User: What surface does this nanobody cover on its target, an ABM domain-containing protein from Rhodopseudomonas?

Target: METDQARAIHLKLRCRGPDGQDLIDYLREAAPFYQELPGVTIRLLRNVERPGEFVEIVEYATREAFDADQIRIAEDQQMLKLLGRWRALLTDPPVVEHYEDISTSIG

Starting nanobody: QVQLVESGGGLVQAGDSLRLSCAASGLTSRLFEMGWFRQAPGREREFVASIFVSSGLTYGTDSVKGRFAISRDNAKNTMYLQMNSLKPEDTAVYYCAATVKDERYNYEAYWGQGTQVTVSS

Computed backbone of the complex, before any changes:
């Protein structure tokens, strides 16, 4: 049973506007709500060459946290409203990839 | 493995209405979200509206709120954009987009070819 396996979601985002400030402002408001679910952490990386492009990283401390967030993403009305606002900041649908965190395999 | 086909674009006058359609085919059982983006010449593509397949919840960008309504016929895998009170600034190629969620929780996006909407004053 792999209920403790840490996971991450990488979302490659292309934002409207020259530097994606709207995404930064959005996450300042929304990330606290995302992180109310135990074991969920948000990181945001901006592309140095293309400042309107980002990788949003959602880190899950355990598989349980990941599974709980999948339910929230599908069913929670506040989360669905936030996701709609987030979508409106983008020029493209995001590219989303799911990883297991195997950092312990390298020390 | 999802194909999207838009229809319903055309030339209209300011104040008119149009309804765009986007029919999805292929592996549609994994559709997660469908939506519309638009791009005017010389401008960035921008999000217009979207609908979550499972819940039916919708979102529209501020510039179209109150004028455009998105809906979906689940049985036909067809999404609609009802555009009312059209303005010249709505002139653009409108693209249908869909995201599918695979069993590994990756999301993949698919695009239609676009349909031209031209609003003359």

Reply: It covers a target helix running through L80 to A88, the following loop around P93, and the strand from V95 to H98, and it also reaches R16 and G17. Broadly, the nanobody's CDR1 and CDR2 face the helix, its framework the loops, and CDR3 the strand. Numbering is sequential along each chain, without an antibody scheme.

All structures and binding outcomes here are computed, with no measured affinities behind them. Each variant is compared with the reference, the best design up to that point.

User: What does S50K in the binder's CDR2 do?

Reply: It is strongly disfavored by the calculation. S50 only grazes target R87, and with lysine the complex cannot be modelled with confidence. A long, positive side chain beside that arginine plausibly brings both crowding and repulsion.

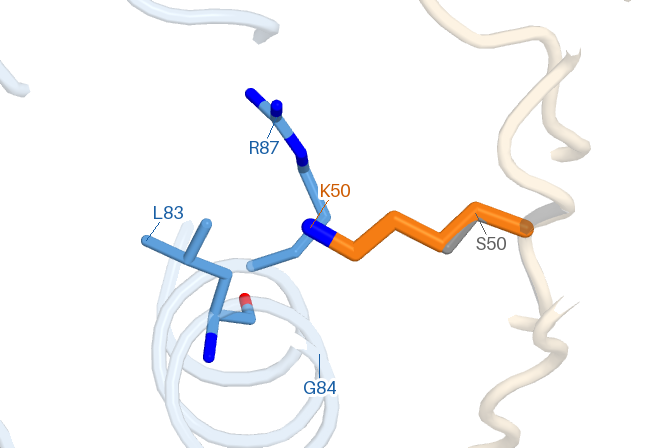
S50K laid onto the reference pose near target L83, G84 and R87, with the old side chain gray, the new one orange and target residues blue. Only one of the repeated predictions is pictured each time, with dashes for its possible hydrogen bonds; the discussion ignores those that don't recur across predictions.

User: And L57Y, in the same loop?

Reply: This variant is predicted to bind better and becomes the reference. Leucine rests against target L80, while tyrosine keeps that contact and also reaches K81. The larger ring probably covers more of the helix, including the nonpolar stem of the lysine.

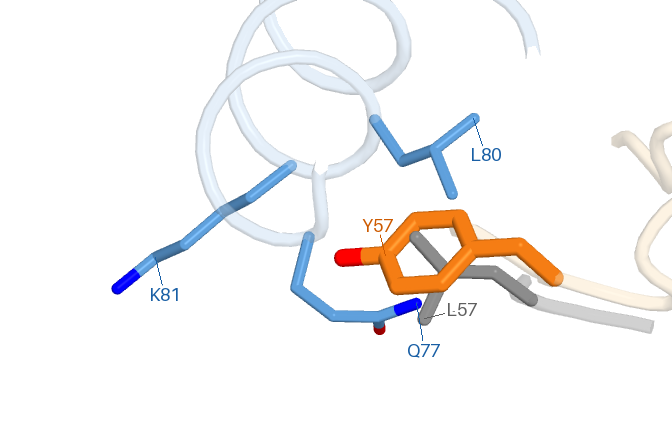
L57Y with target Q77, L80 and K81.

User: What about Y105G in CDR3?

Reply: The predicted effect is negative, so tyrosine stays. Its ring lies against target F66, Q70 and H98, whereas glycine just brushes H98. Binder T99 also loses contact with target P93. In this version of the loop, nothing seems to make up for the missing ring.

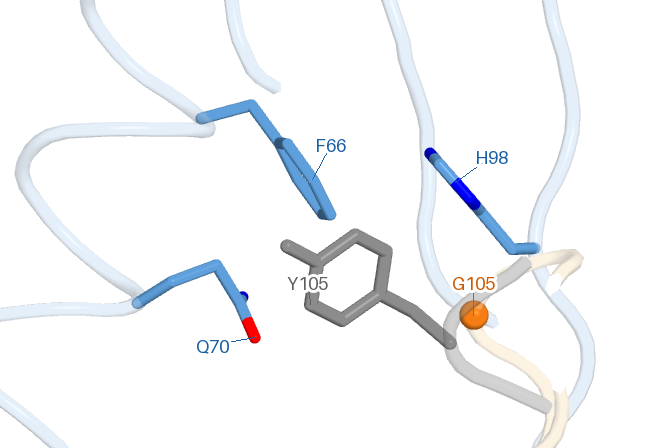
Y105G with target F66, Q70 and H98.

User: How do E33L and N106H fare together?

Reply: They are expected to reduce affinity sharply. In CDR1, E33 gives up a salt bridge with target R87 for simple packing against it. In CDR3, N106 hydrogen-bonds to the backbone of target H98, while histidine only leans on E97 and H98. Binder T99 leaves P93 too. Two polar links disappear at once, so this variant cannot apportion the blame.

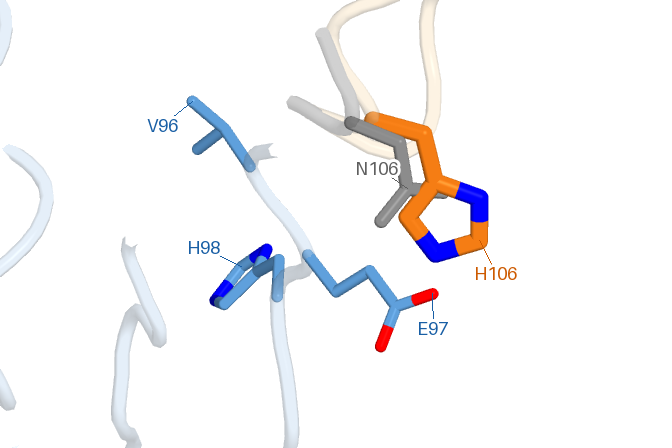
N106H with target V96, E97 and H98.

User: What happens with Y105R?

Reply: It is predicted to bind much worse. Arginine keeps tyrosine's contacts with target F66 and H98, but loses Q70 and brings its positive charge close to target R63. The contact between binder T99 and P93 also goes. Repulsion may explain why this costs more than glycine does.

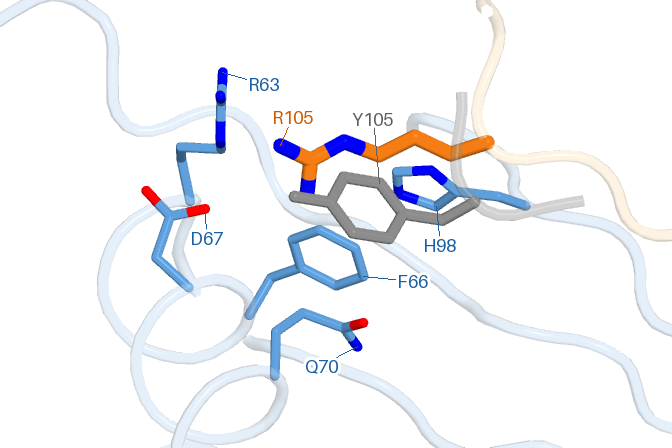
Y105R with target R63, F66, D67, Q70 and H98.

User: And Y105N?

Reply: The calculation disfavors it. Of tyrosine's three target partners, asparagine retains only H98. Binder R104 loses its backbone hydrogen bond to H98, and T99 its contact with P93, suggesting that the change disturbs the surrounding loop.

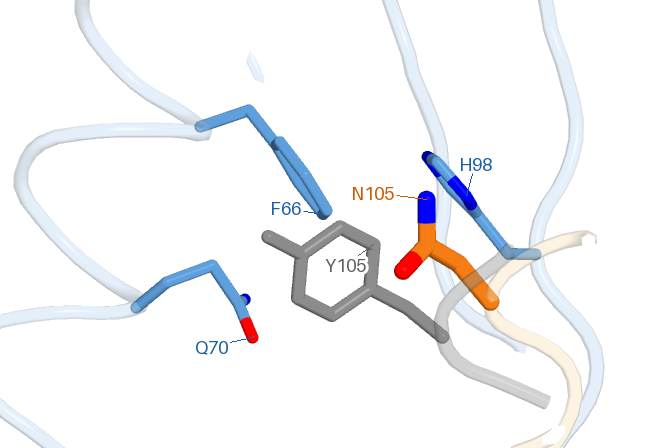
Y105N with target F66, Q70 and H98.

User: What if Y57R is combined with Y105V?

Reply: The predicted effect is about neutral, and the reference stands. Arginine keeps target L80, gives up K81, and meets A74, hydrogen-bonding to its backbone. Valine touches only H98. Elsewhere, binder F52 leaves target L80 and L83, Y59 trades R85 for L83 and R87, and N106 gains E97. Gains and losses may cancel, but neither mutation can be judged separately.

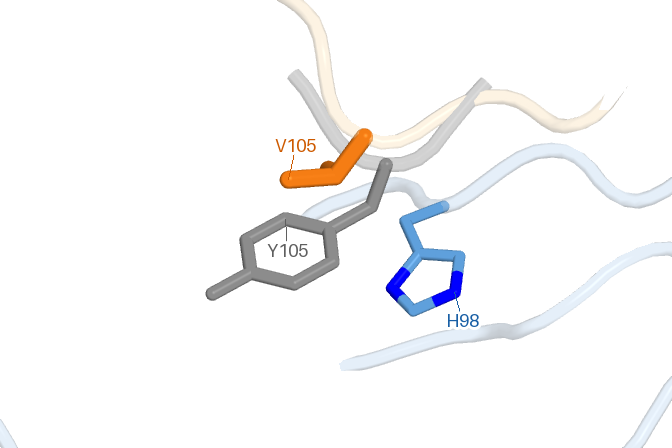
Y105V beside target H98, with the old binder laid onto the new pose.

User: How about T99L with N106Y, both in CDR3?

Reply: The pair is predicted to bind worse. Threonine sits against target P93, whereas leucine only skims R87 and P94. Tyrosine loses the asparagine's hydrogen bond to the H98 backbone and makes just glancing contact with the strand. Binder F32 gains target I73, and Y107 a hydrogen bond to Q70, but these apparently do not compensate.

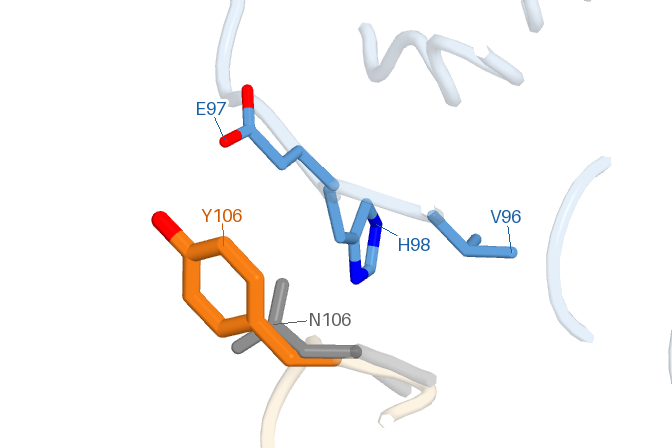
N106Y with target V96, E97 and H98.

User: What does Y59K do in CDR2?

Reply: Its predicted effect is strongly negative. Tyrosine lies against target G84 and R85, and the lysine variant yields no reliable docked structure. A flat ring can settle over the opening a glycine leaves on a helix. Lysine likely fits less well, and it adds positive charge near target R85 and R87.

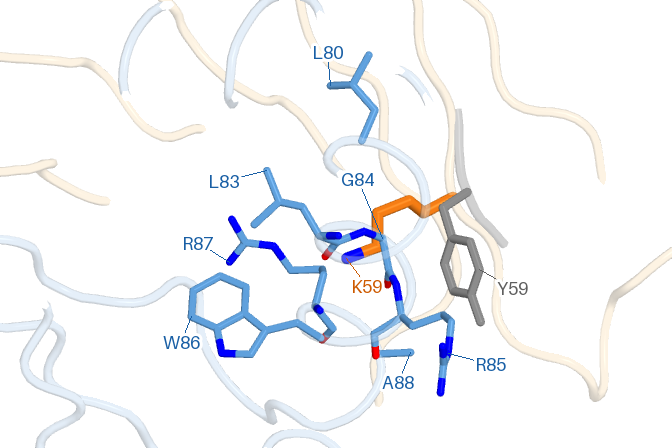
Y59K laid onto the reference pose, with target helix residues including G84, R85 and R87.

User: And the charge reversals E33R and R104E together?

Reply: The calculation strongly disfavors them. In the reference, E33 pairs with target R87, and the backbone of R104 hydrogen-bonds to target H98. The variant's placement is too uncertain to assign contacts. An arginine facing R87 would turn attraction into repulsion, though R104E may contribute as well.

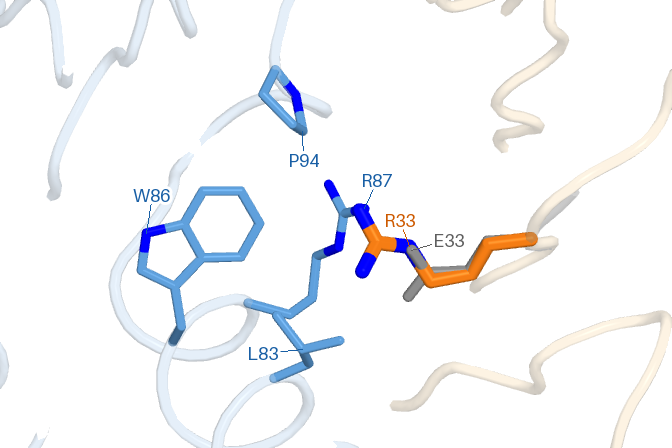
E33R laid onto the reference pose near target L83, W86, R87 and P94.

User: What about Y107L in CDR3?

Reply: It is expected to enhance affinity, and it joins Y57 in the reference. Both side chains pack against target V96, and the hydrogen bond between the two backbones persists. Binder F52 actually loses target L83, and T99 loses P93, so the contacts do not explain the gain. Leucine may simply fit more comfortably beside the valine.

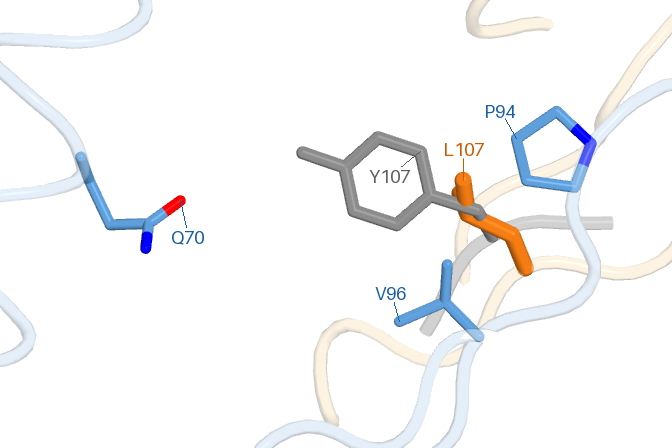
Y107L with target Q70, P94 and V96.

User: What comes of R104S together with Y105G?

Reply: The calculation favors this pair, and both mutations carry forward. Residue 104 goes from a backbone hydrogen bond with target H98 to a light touch. Residue 105 loses its packing on target F66, but its backbone now bonds to H98. Binder N106 gains target E97, while E44 loses T91.

Smaller residues may let the loop settle differently against the strand. Y105G alone is disfavored in the earlier reference, so its effect seems to depend on its neighbors, here S104 and L107.

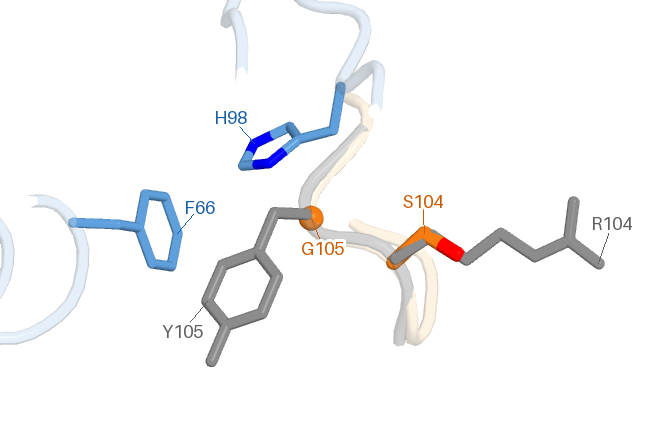
R104S and Y105G with target F66 and H98.

User: Does E108T in CDR3 matter?

Reply: It is predicted to bind worse and is not kept. Neither glutamate nor threonine makes a lasting target contact, although binder Y59 loses target L83 and R87. Direct contacts offer no explanation, and an effect through loop shape or overall charge is only a possibility.

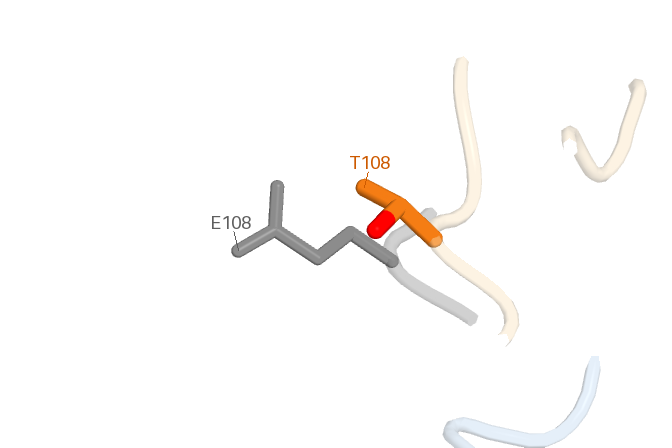
E108T, with no target residue close enough to be drawn.

User: How do Y59P and S104K fare?

Reply: Together they are expected to reduce affinity. Tyrosine now spans target L83, G84 and R87, while proline reaches only G84. Lysine at 104 grazes target H98, as serine does. Binder Y57 gains G84 and a hydrogen bond to the L80 backbone, and T99 regains P93, but F52 loses R87 and N106 loses E97. Reduced helix coverage at 59 is a plausible cause, though the mutations are not separated.

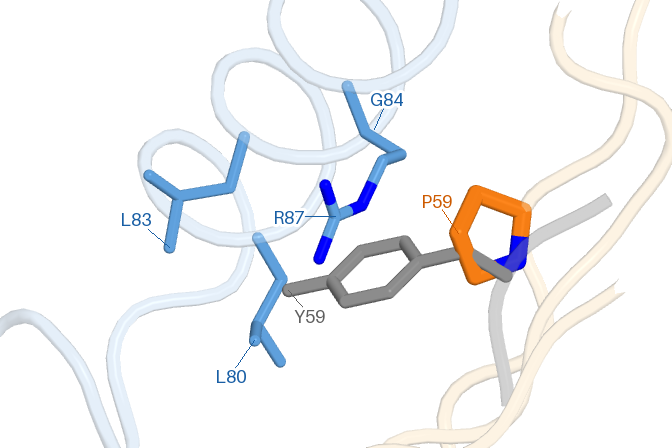
Y59P with target L80, L83, G84 and R87.

User: And F32Y in CDR1?

Reply: Predicted binding is essentially unchanged, so phenylalanine stays. Neither ring is in steady contact with the target, and the added hydroxyl apparently finds no partner there.

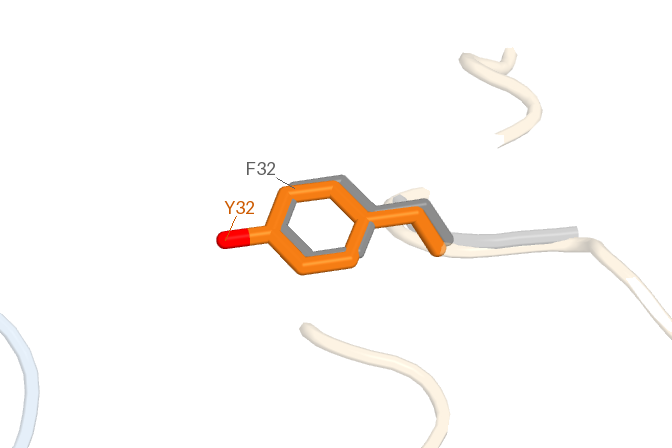
F32Y, with no target residue within drawing range.

User: What does A109G do in CDR3?

Reply: The calculation is indifferent to it, and alanine is retained. Its methyl group touches target P93, a contact glycine lacks. Binder F37, A97 and W111 also surround that proline, which may make one methyl dispensable.

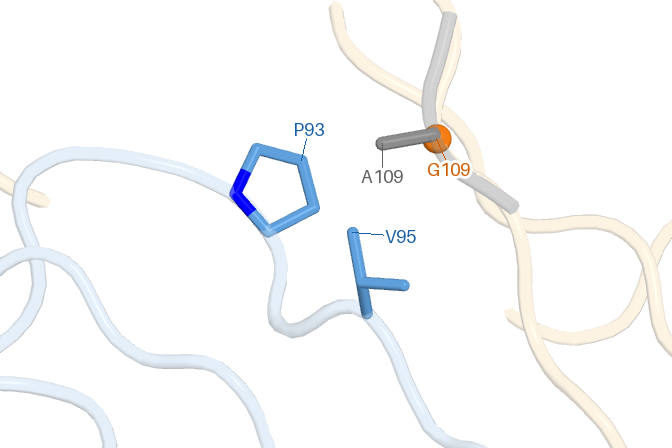
A109G with target P93 and V95.

User: What about F52L with S55T in CDR2?

Reply: The predicted effect is positive, and the pair enters the reference. Phenylalanine packs against target R87, which leucine scarcely reaches. Neither serine nor threonine at 55 holds a target contact, and binder N106 loses E97. These contacts do not account for the improvement, and neither mutation can take sole credit.

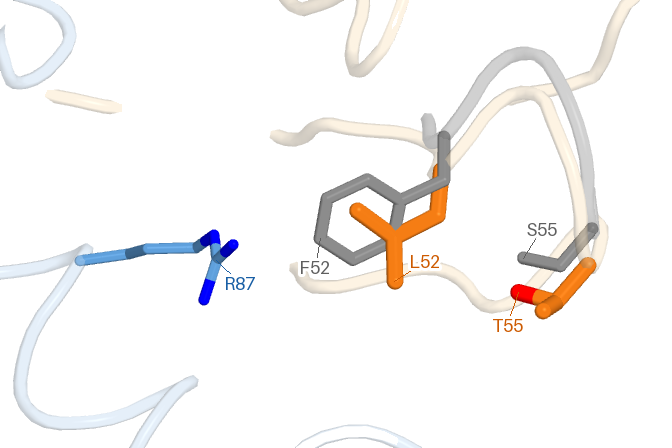
F52L and S55T with target R87.

User: And E33L on its own?

Reply: It is disfavored by the calculation. Leucine packs against target R87 but cannot replace glutamate's salt bridge. Binder Y59 shifts from target L83 and R87 toward R85, while E44 regains T91 and T99 regains P93. With the mutation isolated, the loss supports a real role for the charge pair in the model.

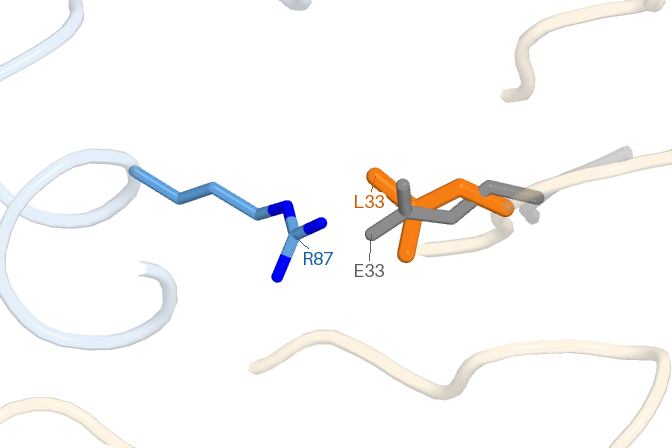
E33L with target R87.

User: What happens with L52Q?

Reply: This variant is predicted to bind worse, so leucine stays. Its faint contact with target R87 disappears, and binder Y59 loses L83. A nonpolar side chain at 52 may help position the neighboring CDR2 residues against the helix.

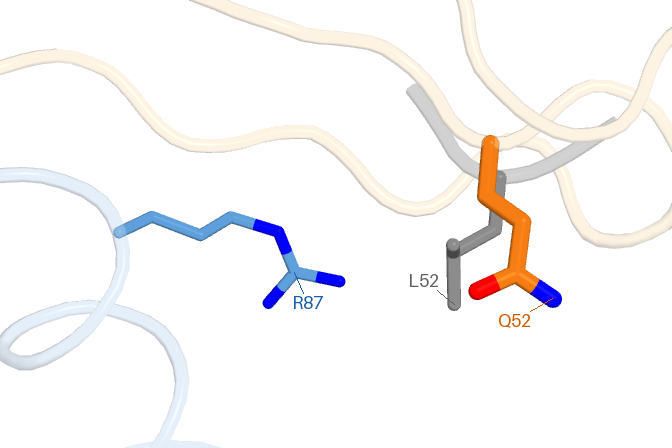
L52Q with target R87.

User: Which design comes out best overall?

Reply: The one carrying F52L, S55T, L57Y, R104S, Y105G and Y107L. It is predicted to bind far better than the starting nanobody, and its interface is modelled with confidence.

Final nanobody: QVQLVESGGGLVQAGDSLRLSCAASGLTSRLFEMGWFRQAPGREREFVASILVSTGYTYGTDSVKGRFAISRDNAKNTMYLQMNSLKPEDTAVYYCAATVKDESGNLEAYWGQGTQVTVSS

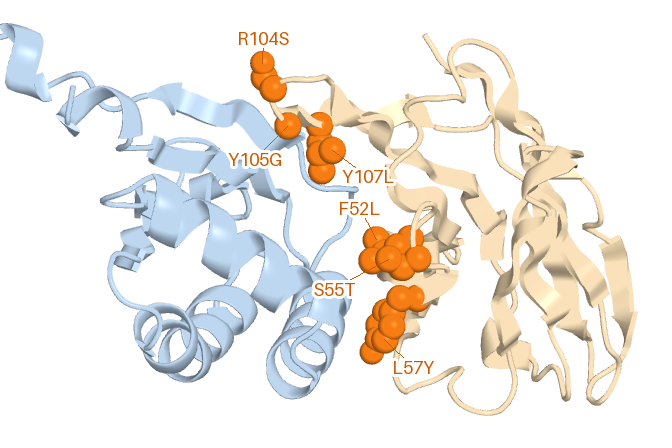
The final complex, with the target pale blue, the binder pale orange and the side chains that differ from the start as orange spheres.

User: So what does this target want from a binder?

Reply: On the helix, the predictions favor glutamate at binder position 33 to pair with target R87, and tyrosines at 57 and 59 to cover L80, L83, G84 and R87 between them. At 52 they prefer nonpolar leucine to glutamine.

Along the strand, they favor backbone hydrogen bonding. In the final model, binder S104, G105 and N106 all bond to target H98, while L107 bonds to V96 and packs against it. The small residues at 104 and 105 are favored as a pair, and both variants that replace N106 lose ground, though each has a second mutation.

The framework supplies contacts that no variant tests directly. Binder F37 and W111 pack around target D92 and P93, R45 forms a salt bridge with D92, F47 meets R87 and A88, and E44 reaches R16 and G17.

Above all, the predictions argue against placing positive charge near the target's arginines: lysine at 50 or 59, arginine at 105, and probably arginine at 33. They also favor keeping E108, even though it has no steady contact with the target.